The target was an ArsR family transcriptional regulator from Mesorhizobium.

Target sequence: MVSYVRQRLAEIQADPALRRRPAKPLSFQKQAVVVAKFLAALAHEKRLLTCIHLMDGERTVTDLLARVGGTQHSLSQHLGMLVEMGIVESRAEGRWRYYSCKSEAAKDVIRVLDLLARNNALPAPPSGALERP

Starting antibody Fv, with VH and VL each numbered sequentially: VH: QITLKESGPTLVKPTQTLTLTCTVSGFSLTDYGVNWIRQPPGKALEWLGVISELDGKHYNAAFMSRLTITKDNSKNQVVLTMNNMDPVDTATYYCARQEGLFFYGYFAYWGQGTLVTVSS VL: DIQMTQSPSSLSASVGDRVTITCKASQDVLVFFAWYQQKPGKAPKLLIYDASTRATGVPDRFSGSGYGTDFTFTISSLQPEDIATYFCQQNRRLPLTFGQGTKLEIK

This is the structural model for those sequences.
């Protein structure tokens, strides 16, 4: 996986067609800003779990609270952040609001992270990081 | 020991509804999704759909109008229902345990398969 | 739908030969890719998942490589029991799709 990303970037840099599209691609520096904001949206355990459940299907806030925990206020804030970044969308049906994951990039990243975790390829967290409270 | 086994009719007439049951053992349907996959004689495998460990249901759009997958966690059963069968639906039908996240699977554990023939 | 195209469709080789099968996806599938072996009348057997990871109990002579759209499956030294049809599968996008298969025979 890590070598895939490195190799894919090299292919983009070496292929004039990929680098010279009609709509000019962003530089690596500007791409890093966009990528960092996207990753920051996922970089919270509650937001990550919320995305995971929304990949499985549409859910209401009540359903998400039951699965993810926390308060309705904090979950609504997390959902708002995910909606603002275009990762999650909502629709109204009657008196209910349903959320779903619409970002294919988010789904791909979560699946790659799951693959790395299942294969023990992620770095071990710093000592005590999983033992908070 | 992980096992899956398909059961149901082996001969179905055109227009009838096919119902197949996948009975699983050695794992919980709350921990793993189950997919239905078929193989027409001499042809490639075709993915039909999945019901996930989180109860999400996803179907191949080519079959969506006539396909339903349900499960009963307490009975260790996943049920495929396929309406309006046609001779082109003659195939071996497999259930397979989902490896990987939710419905983006690869399959280490398969049932033995059941041949369903659709003819008059 | 992502189409999976295998090459060759059939292959004859001698015991001990190195065998290579390729699979092309019509769209980028990253590393979400698997290889299966299927013998007549039997369910498929998973050999490789995540493009290059051997499934449990699969001999070292089987390997997979690739990313994106171009994937390669290799048997380093063909054995008599390797007579089967081999096929690829992508699992990046629904519907999950499979290659048409490569029938491998011994000369």
């Amino acid at each position: 996986m890590v070598s895939y990303v490195r190799q894919r970037l090299a292919e983009i840099q070496a292929d004039p067609a990929l680098r010279r599209r009609p709509a000019k691609p962003l530089s690596f520096q500007k791409q890093a800003v966009v990528v960092a904001k996207f990753l920051a949206a996922l970089a919270h355990e509650k937001r990550l779990l919320t995305c995971i459940h929304l990949m499985d299907g549409e859910r209401t806030v009540t359903d998400l609270l039951a699965r993810v925990g926390g308060t309705q206020h904090s979950l609504s804030q997390h959902l708002g952040m995910l909606v603002e970044m275009g990762i999650v969308e909502s629709r109204a049906e009657g008196r209910w609001r349903y959320y779903s994951c619409k970002s294919e990039a988010a789904k791909d990243v979560i699946r790659v992270l799951d693959l790395l975790a299942r294969n023990n390829a992620l770095p071990a967290p710093p000592s005590g990081a999983l033992e908070r409270p | 020991q992980i096992t899956l086994k398909e059961s149901g009719p082996t001969l179905v007439k055109p227009t009838q509804t096919l119902t197949l049951t996948c009975t699983v053992s050695g794992f919980s349907l709350t921990d793993y999704g189950v997919n239905w996959i078929r193989q027409p004689p001499g042809k490639a495998l075709e993915w039909l759909g999945v019901i996930s460990e989180l109860d999400g249901k996803h179907y191949n759009a080519a079959f969506m109008s006539r396909l339903t997958i349900t499960k009963d966690n307490s009975k260790n059963q996943v049920v495929l229902t396929m309406n309006n069968m046609d001779p082109v639906d003659t195939a071996t039908y497999y259930c397979a345990r989902q490896e990987g996240l939710f419905f983006y699977g690869y399959f280490a554990y398969w049932g033995q398969g059941t041949l369903v023939t659709v003819s008059s | 739908d992502i189409q999976m195209t295998q090459s060759p469709s059939s292959l004859s080789a001698s015991v001990g030969d190195r065998v290579t099968i390729t699979c092309k996806a019509s769209q980028d599938v990253l590393v979400f890719f698997a290889w299966y072996q299927q013998k007549p009348g039997k369910a498929p057997k998973l050999l490789i998942y995540d493009a290059s990871t051997r499934a449990t109990g699969v001999p070292d002579r089987f390997s997979g490589s690739g990313y994106g759209t171009d994937f390669t499956f290799t048997i380093s030294s063909l054995q008599p029991e390797d007579i089967a049809t081999y096929f690829c599968q992508q699992n990046r996008r629904l519907p999950l799709t499979f290659g048409q298969g490569t029938k491998l025979e011994i000369k």

All structures and changes in binding described here were predicted by computation, and none was measured.

## Step 1: VL F32D

In terms of predicted binding, VL F32D was a setback from the starting design. The substitution replaced an aromatic ring in CDR-L1 with a short, negatively charged side chain. Neither version could be placed on the target with confidence, so contacts could not explain the result. The starting design remained the parent, meaning the best design so far and the one on which the next substitution was made.

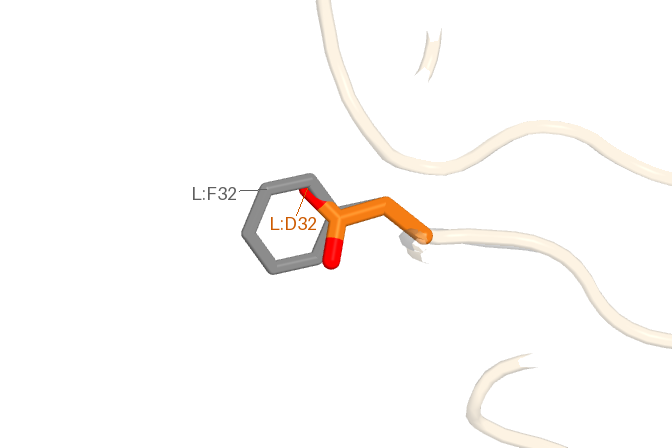
Close-up of VL F32D with the old binder laid onto the new pose, the old side chain gray and the new one orange; target residues, blue in close-ups, were too distant to be drawn. Each close-up shows one of several predicted models, with close polar atoms joined by dashes; the description keeps to bonds found in a majority of the models.

## Step 2: VH E53K

VH E53K, when placed in the parent, shifted predicted binding favorably. It reversed the charge at a position in CDR-H2. With glutamate there, the binder's placement had been uncertain. With lysine a pose emerged, although the lysine itself made no consistent contact with the target. Longer-range electrostatics may have contributed, but no direct interaction accounted for the gain. VH K53 was carried forward.

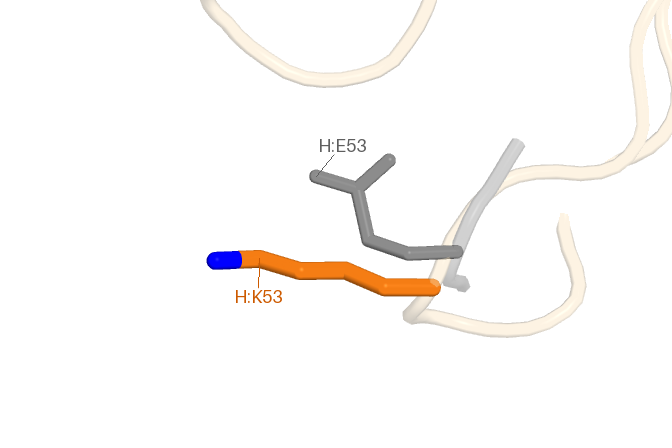
Close-up of VH E53K, with no target residue near enough to be drawn.

## Step 3: VH F103Y

Swapping in VH F103Y left an Fv expected to bind about as well as the parent. The phenylalanine, in CDR-H3, had rested against target M55 and D56. Tyrosine kept that packing and added a hydrogen bond to the backbone of M55.

Elsewhere, the backbone of VH L54 lost a hydrogen bond to target R67, and VH H58 came away from target D56. The gain and the losses may have cancelled, which shows why a new hydrogen bond has to be weighed with the rest of the interface. The parent kept VH F103.

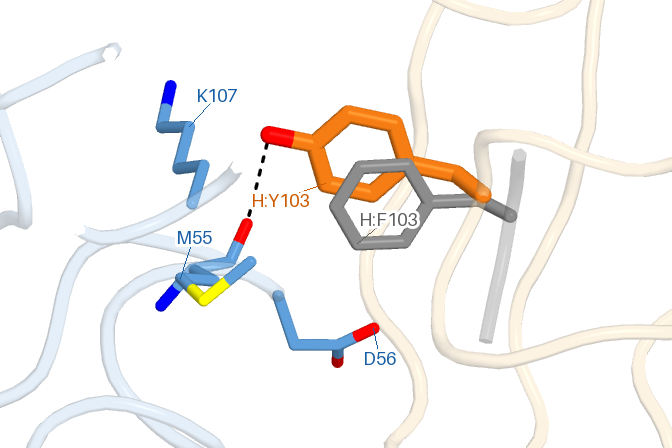
Close-up of VH F103Y with target M55, D56 and K107.

## Step 4: VH S52M

The computed effect of VH S52M on affinity was beneficial. Serine at this CDR-H2 position had formed a hydrogen bond with target D56, whereas the longer, nonpolar methionine packed against that residue.

The surrounding contacts changed too. VH L54 traded its backbone hydrogen bond to target R67 for one to target D56, and it packed against R67 while losing contact with target H53. VH H58 stopped packing against D56, and VH Y104 gained a hydrogen bond to target E104. Methionine is not an obvious partner for aspartate, so the benefit plausibly came from the way the loop settled around it. VH M52 joined VH K53 in the parent.

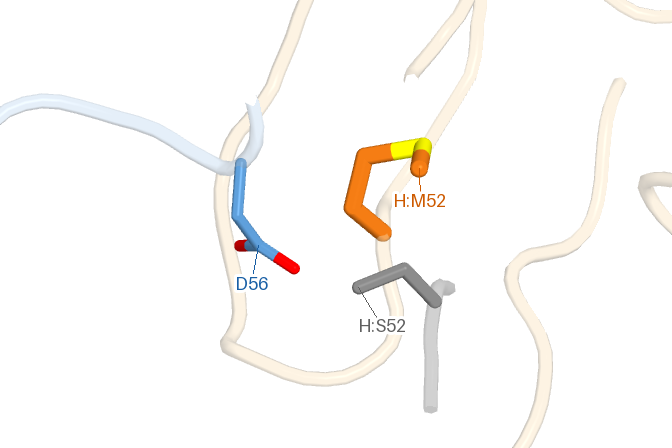
Close-up of VH S52M with target D56.

## Step 5: VH G56P

In the presence of VH G56P, modelled binding appeared diminished. The backbone of this CDR-H2 glycine had made a hydrogen bond to target D56, and proline only lay against that residue. VH L54 also lost its packing on D56 and its backbone hydrogen bonds to target D56 and R59. A new contact between VL F32 and target V112 evidently did not compensate.

Proline has no amide hydrogen to donate and permits far fewer backbone conformations than glycine. Either property could have disturbed a loop that bound largely through its main chain. The substitution was dropped.

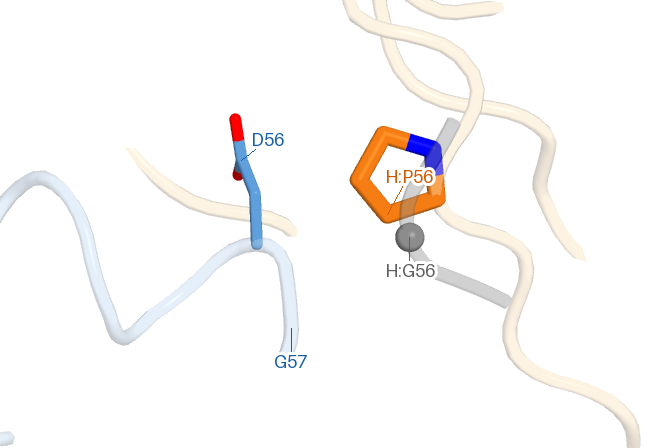
Close-up of VH G56P with target D56 and G57.

## Step 6: VH L101K

For predicted binding, VH L101K was an improvement over the parent. Leucine had placed a nonpolar CDR-H3 side chain against the charged target residue D114. Lysine formed a salt bridge with that aspartate, and the backbone of VH Y104 gained a hydrogen bond to target R111. The likely reason for the gain was that a carboxylate previously faced with hydrocarbon now had a complementary charge. VH K101 was carried forward with VH M52 and K53.

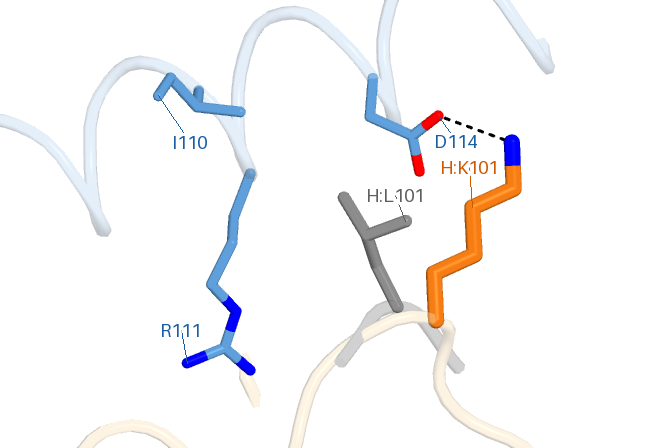
Close-up of VH L101K with target I110, R111 and D114.

## Step 7: VH F102G

Placed in the parent, VH F102G moved computed binding in an unfavorable direction. The CDR-H3 phenylalanine had packed against I52, M55 and R111, all in target helices. Glycine, having no side chain, only grazed target M55 and D56, and the binder shifted on the target.

In the new pose, VH K53 packed against target D56 and formed a salt bridge with it. VH L54 came to rest on target R59, but lost its packing on D56 and its backbone hydrogen bonds to both residues. The ring therefore seemed to be a hydrophobic anchor that also helped hold CDR-H2 in position. VH F102 stayed.

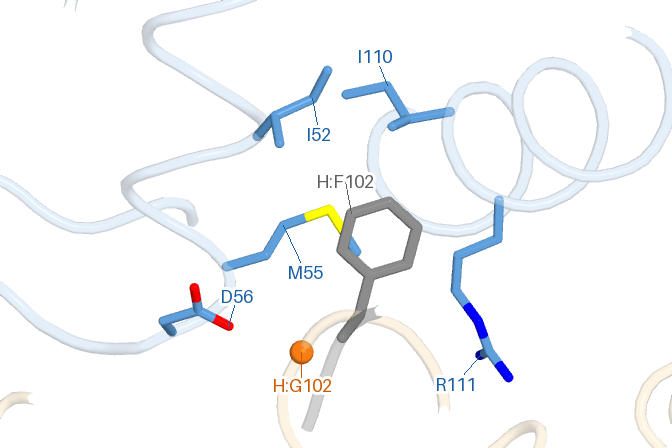
Close-up of VH F102G with target I52, M55, D56, I110 and R111.

## Step 8: VH M52S

Swapping in VH M52S, a return to the starting residue, made the Fv a much weaker binder in the prediction. Methionine's packing against target D56 gave way to a hydrogen bond from serine to the D56 backbone. VH L54 picked up packing on target R59, as did VH F103 on target D56.

However, the backbone hydrogen bonds from VH L54 to target D56 and R59 disappeared, along with the one from VH G56 to D56. Together with step 4, this suggested that methionine supported a loop arrangement worth more than serine's own hydrogen bond. The parent kept VH M52.

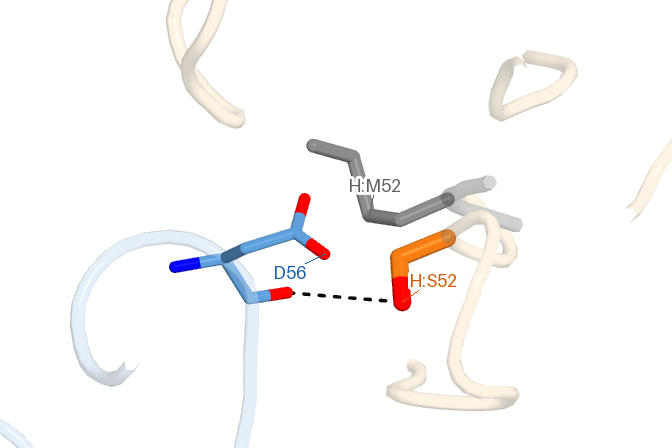
Close-up of VH M52S with target D56.

## Step 9: VL R93P

The predicted effect of VL R93P on affinity was strongly detrimental. The arginine, in CDR-L3, had lain against target E104 and formed salt bridges with target E104 and D108. Proline made no lasting contact with the target. Losing a long, positive side chain beside these acidic helix residues was the simplest explanation, although proline may also have constrained the loop. VL R93 was retained.

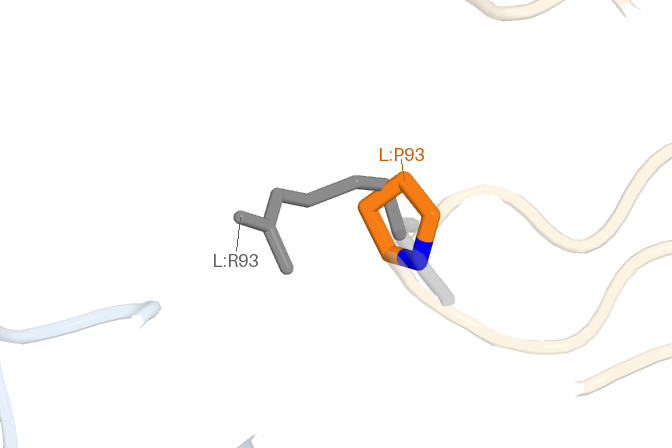
Close-up of VL R93P with the old binder laid onto the new pose and no target residue near enough to be drawn.

## Step 10: VH K53S

With VH K53S present, binding appeared reduced in the model. Lysine had only brushed target D56, and serine had no regular partner at all. The clearer changes lay in the rest of CDR-H2. The backbones of VH L54 and VH G56 lost their hydrogen bonds to target R59 and D56, respectively, and VH H58 lost its bond to the D56 backbone.

A positive charge near that aspartate may have helped keep the loop close, even with little direct contact. That reading also fitted step 2. The parent was unchanged.

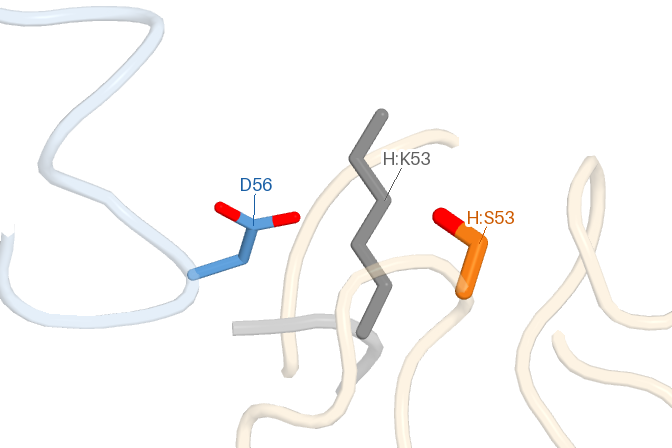
Close-up of VH K53S with target D56.

## Step 11: VL R93F

In terms of computed binding, VL R93F was a loss relative to the parent. Phenylalanine preserved the packing against target E104 but could not form arginine's salt bridges to target E104 and D108. The neighbouring VL R92 also lost its backbone hydrogen bond to target R111.

The penalty was smaller than with proline in step 9. One inference was that bulk or a less restricted backbone supplied part of what arginine offered, while the rest required its charge. Arginine again stayed.

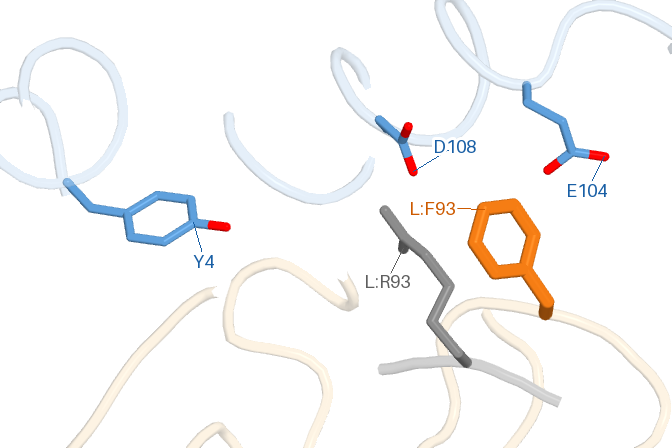
Close-up of VL R93F with target Y4, E104 and D108.

## Step 12: VL D50L

VL D50L, once introduced into the parent, shifted predicted binding sharply for the worse. The CDR-L2 aspartate had packed against target L115 and formed a salt bridge with target R118. Leucine kept the packing but lost the salt bridge. The binder also moved, and VL F32 gained contacts with target D108 and V112.

Pairing a leucine with a leucine can look attractive, but here the charge pair was probably more valuable and may have helped set the orientation of the Fv. The substitution was not kept.

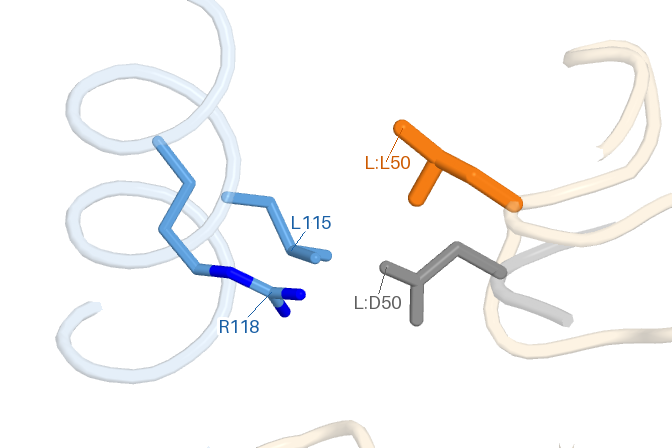
Close-up of VL D50L with target L115 and R118.

## Step 13: VH L54I

Swapping in VH L54I gave an Fv predicted to bind far more weakly. Leucine had packed against target D56 and R67 while its backbone formed hydrogen bonds with target D56 and R59. Isoleucine merely packed against R59, and the hydrogen bonds from VH G56 and VH H58 to target D56 were lost as well.

The two side chains are isomers, but isoleucine branches at the beta carbon, next to the main chain. That shape may have been incompatible with the bound conformation of CDR-H2, making an apparently conservative substitution costly. VH L54 remained.

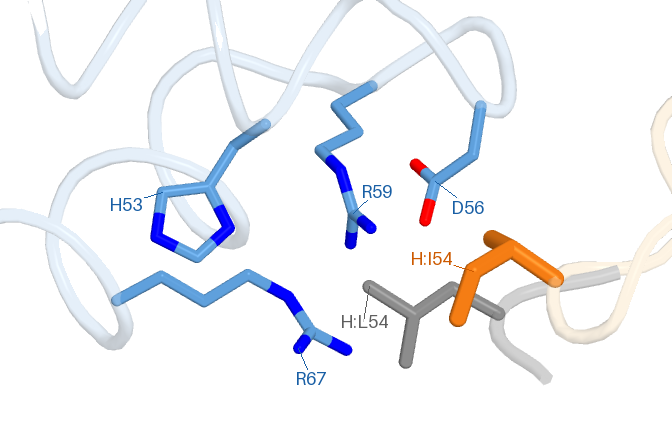
Close-up of VH L54I with target H53, D56, R59 and R67.

## Step 14: VH F103P

The expected effect of VH F103P on affinity was beneficial. In this parent, the phenylalanine had contacted target M55 and K107, and proline kept only the M55 contact. The adjacent VH Y104 gained packing on M55 while giving up its backbone hydrogen bond to target R111.

A large aromatic ring was apparently unnecessary here. Proline may have favored a CDR-H3 shape that brought the neighbouring tyrosine onto the target methionine. The contrast with step 5 showed how much the effect of proline depended on its location. VH P103 entered the parent alongside VH M52, K53 and K101.

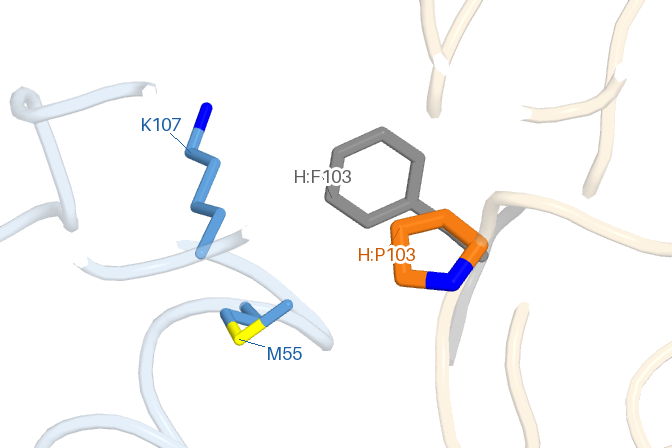
Close-up of VH F103P with target M55 and K107.

## Step 15: VH K53E

In the presence of VH K53E, which restored the starting residue, predicted binding appeared weakened. Where lysine had lightly touched target D56, glutamate put a negative charge close to that aspartate. Repulsion was the likely cause, and it offered a rationale for step 2. Since neutral serine had also fallen short of lysine, the positive charge itself seemed useful. The parent kept VH K53.

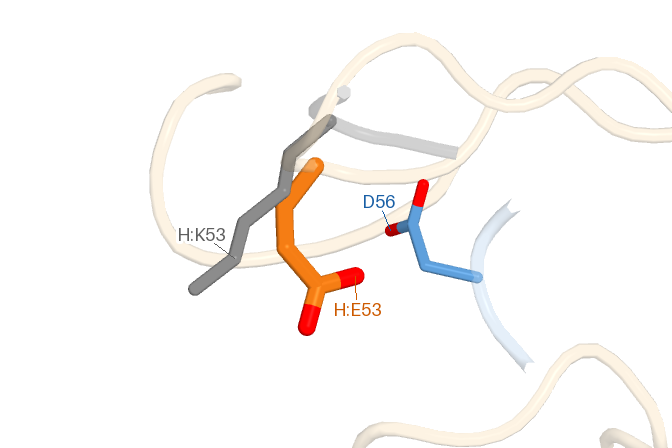
Close-up of VH K53E with target D56.

## Step 16: VH P103I

For modelled binding, VH P103I was a large setback from the parent. Proline had sat against target M55, whereas isoleucine sat against target D56. VH Y104 lost its own packing on M55, and VH L54 gained a contact with target R59.

Exchanging hydrophobic contact with methionine for a nonpolar group beside aspartate may have contributed. Yet phenylalanine and tyrosine had also touched D56 in step 3, so that contact alone was an incomplete explanation. Replacing proline's ring with a beta-branched side chain may also have changed the loop's preferred shape. VH P103 was retained.

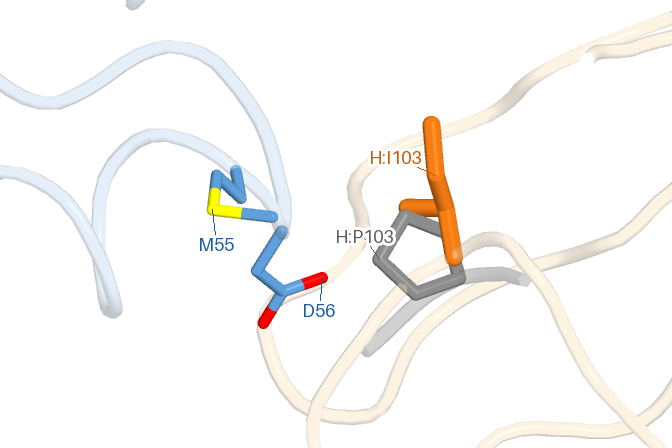
Close-up of VH P103I with target M55 and D56.

## The resulting design

The best design carried VH S52M, E53K, L101K and F103P, with VL unchanged. It was predicted to bind far better than the starting design, and its interface was modelled with moderate confidence.

Final sequence: VH: QITLKESGPTLVKPTQTLTLTCTVSGFSLTDYGVNWIRQPPGKALEWLGVIMKLDGKHYNAAFMSRLTITKDNSKNQVVLTMNNMDPVDTATYYCARQEGKFPYGYFAYWGQGTLVTVSS VL: DIQMTQSPSSLSASVGDRVTITCKASQDVLVFFAWYQQKPGKAPKLLIYDASTRATGVPDRFSGSGYGTDFTFTISSLQPEDIATYFCQQNRRLPLTFGQGTKLEIK

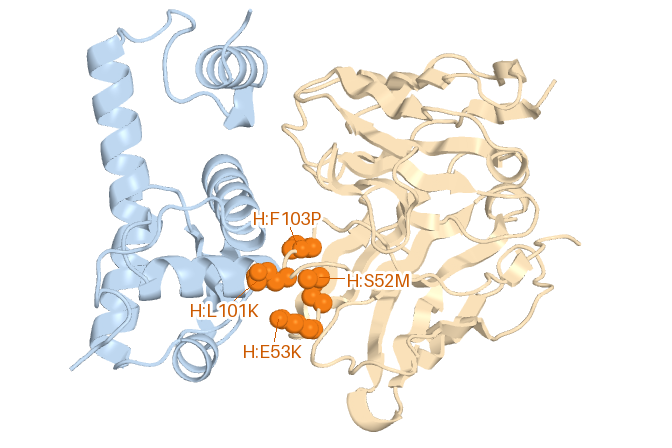
The whole final complex, with the target pale blue, the binder pale orange and the side chains that differ from the start shown as orange spheres.

## What the predictions favored

Around target D56 and R59, the predictions favored a CDR-H2 able to form backbone hydrogen bonds. That meant methionine at VH 52, a positive lysine at VH 53, leucine at VH 54 and glycine at VH 56. In CDR-H3 they favored the aromatic VH F102 against target I52, M55, I110 and R111, followed by proline at VH 103, which shared target M55 with VH Y104.

Along the charged helical surface, they favored complementary charges: lysine at VH 101 for target D114, arginine at VL 93 for target E104 and D108, and aspartate at VL 50 for target R118. In the final model, VL R92 also formed salt bridges with target E11 and D108, although no substitution tested their value. VL F32 lay against target R111 and V112, at a position where aspartate had fared worse in the starting design.

The predictions argued against removing the tested salt bridges or the VH F102 ring, and against serine at VH 52, serine or glutamate at VH 53, proline at VH 56, and isoleucine at VH 54 or 103. Overall, they favored side chains that matched the nearby target charge while leaving the neighbouring loop residues able to make their own contacts.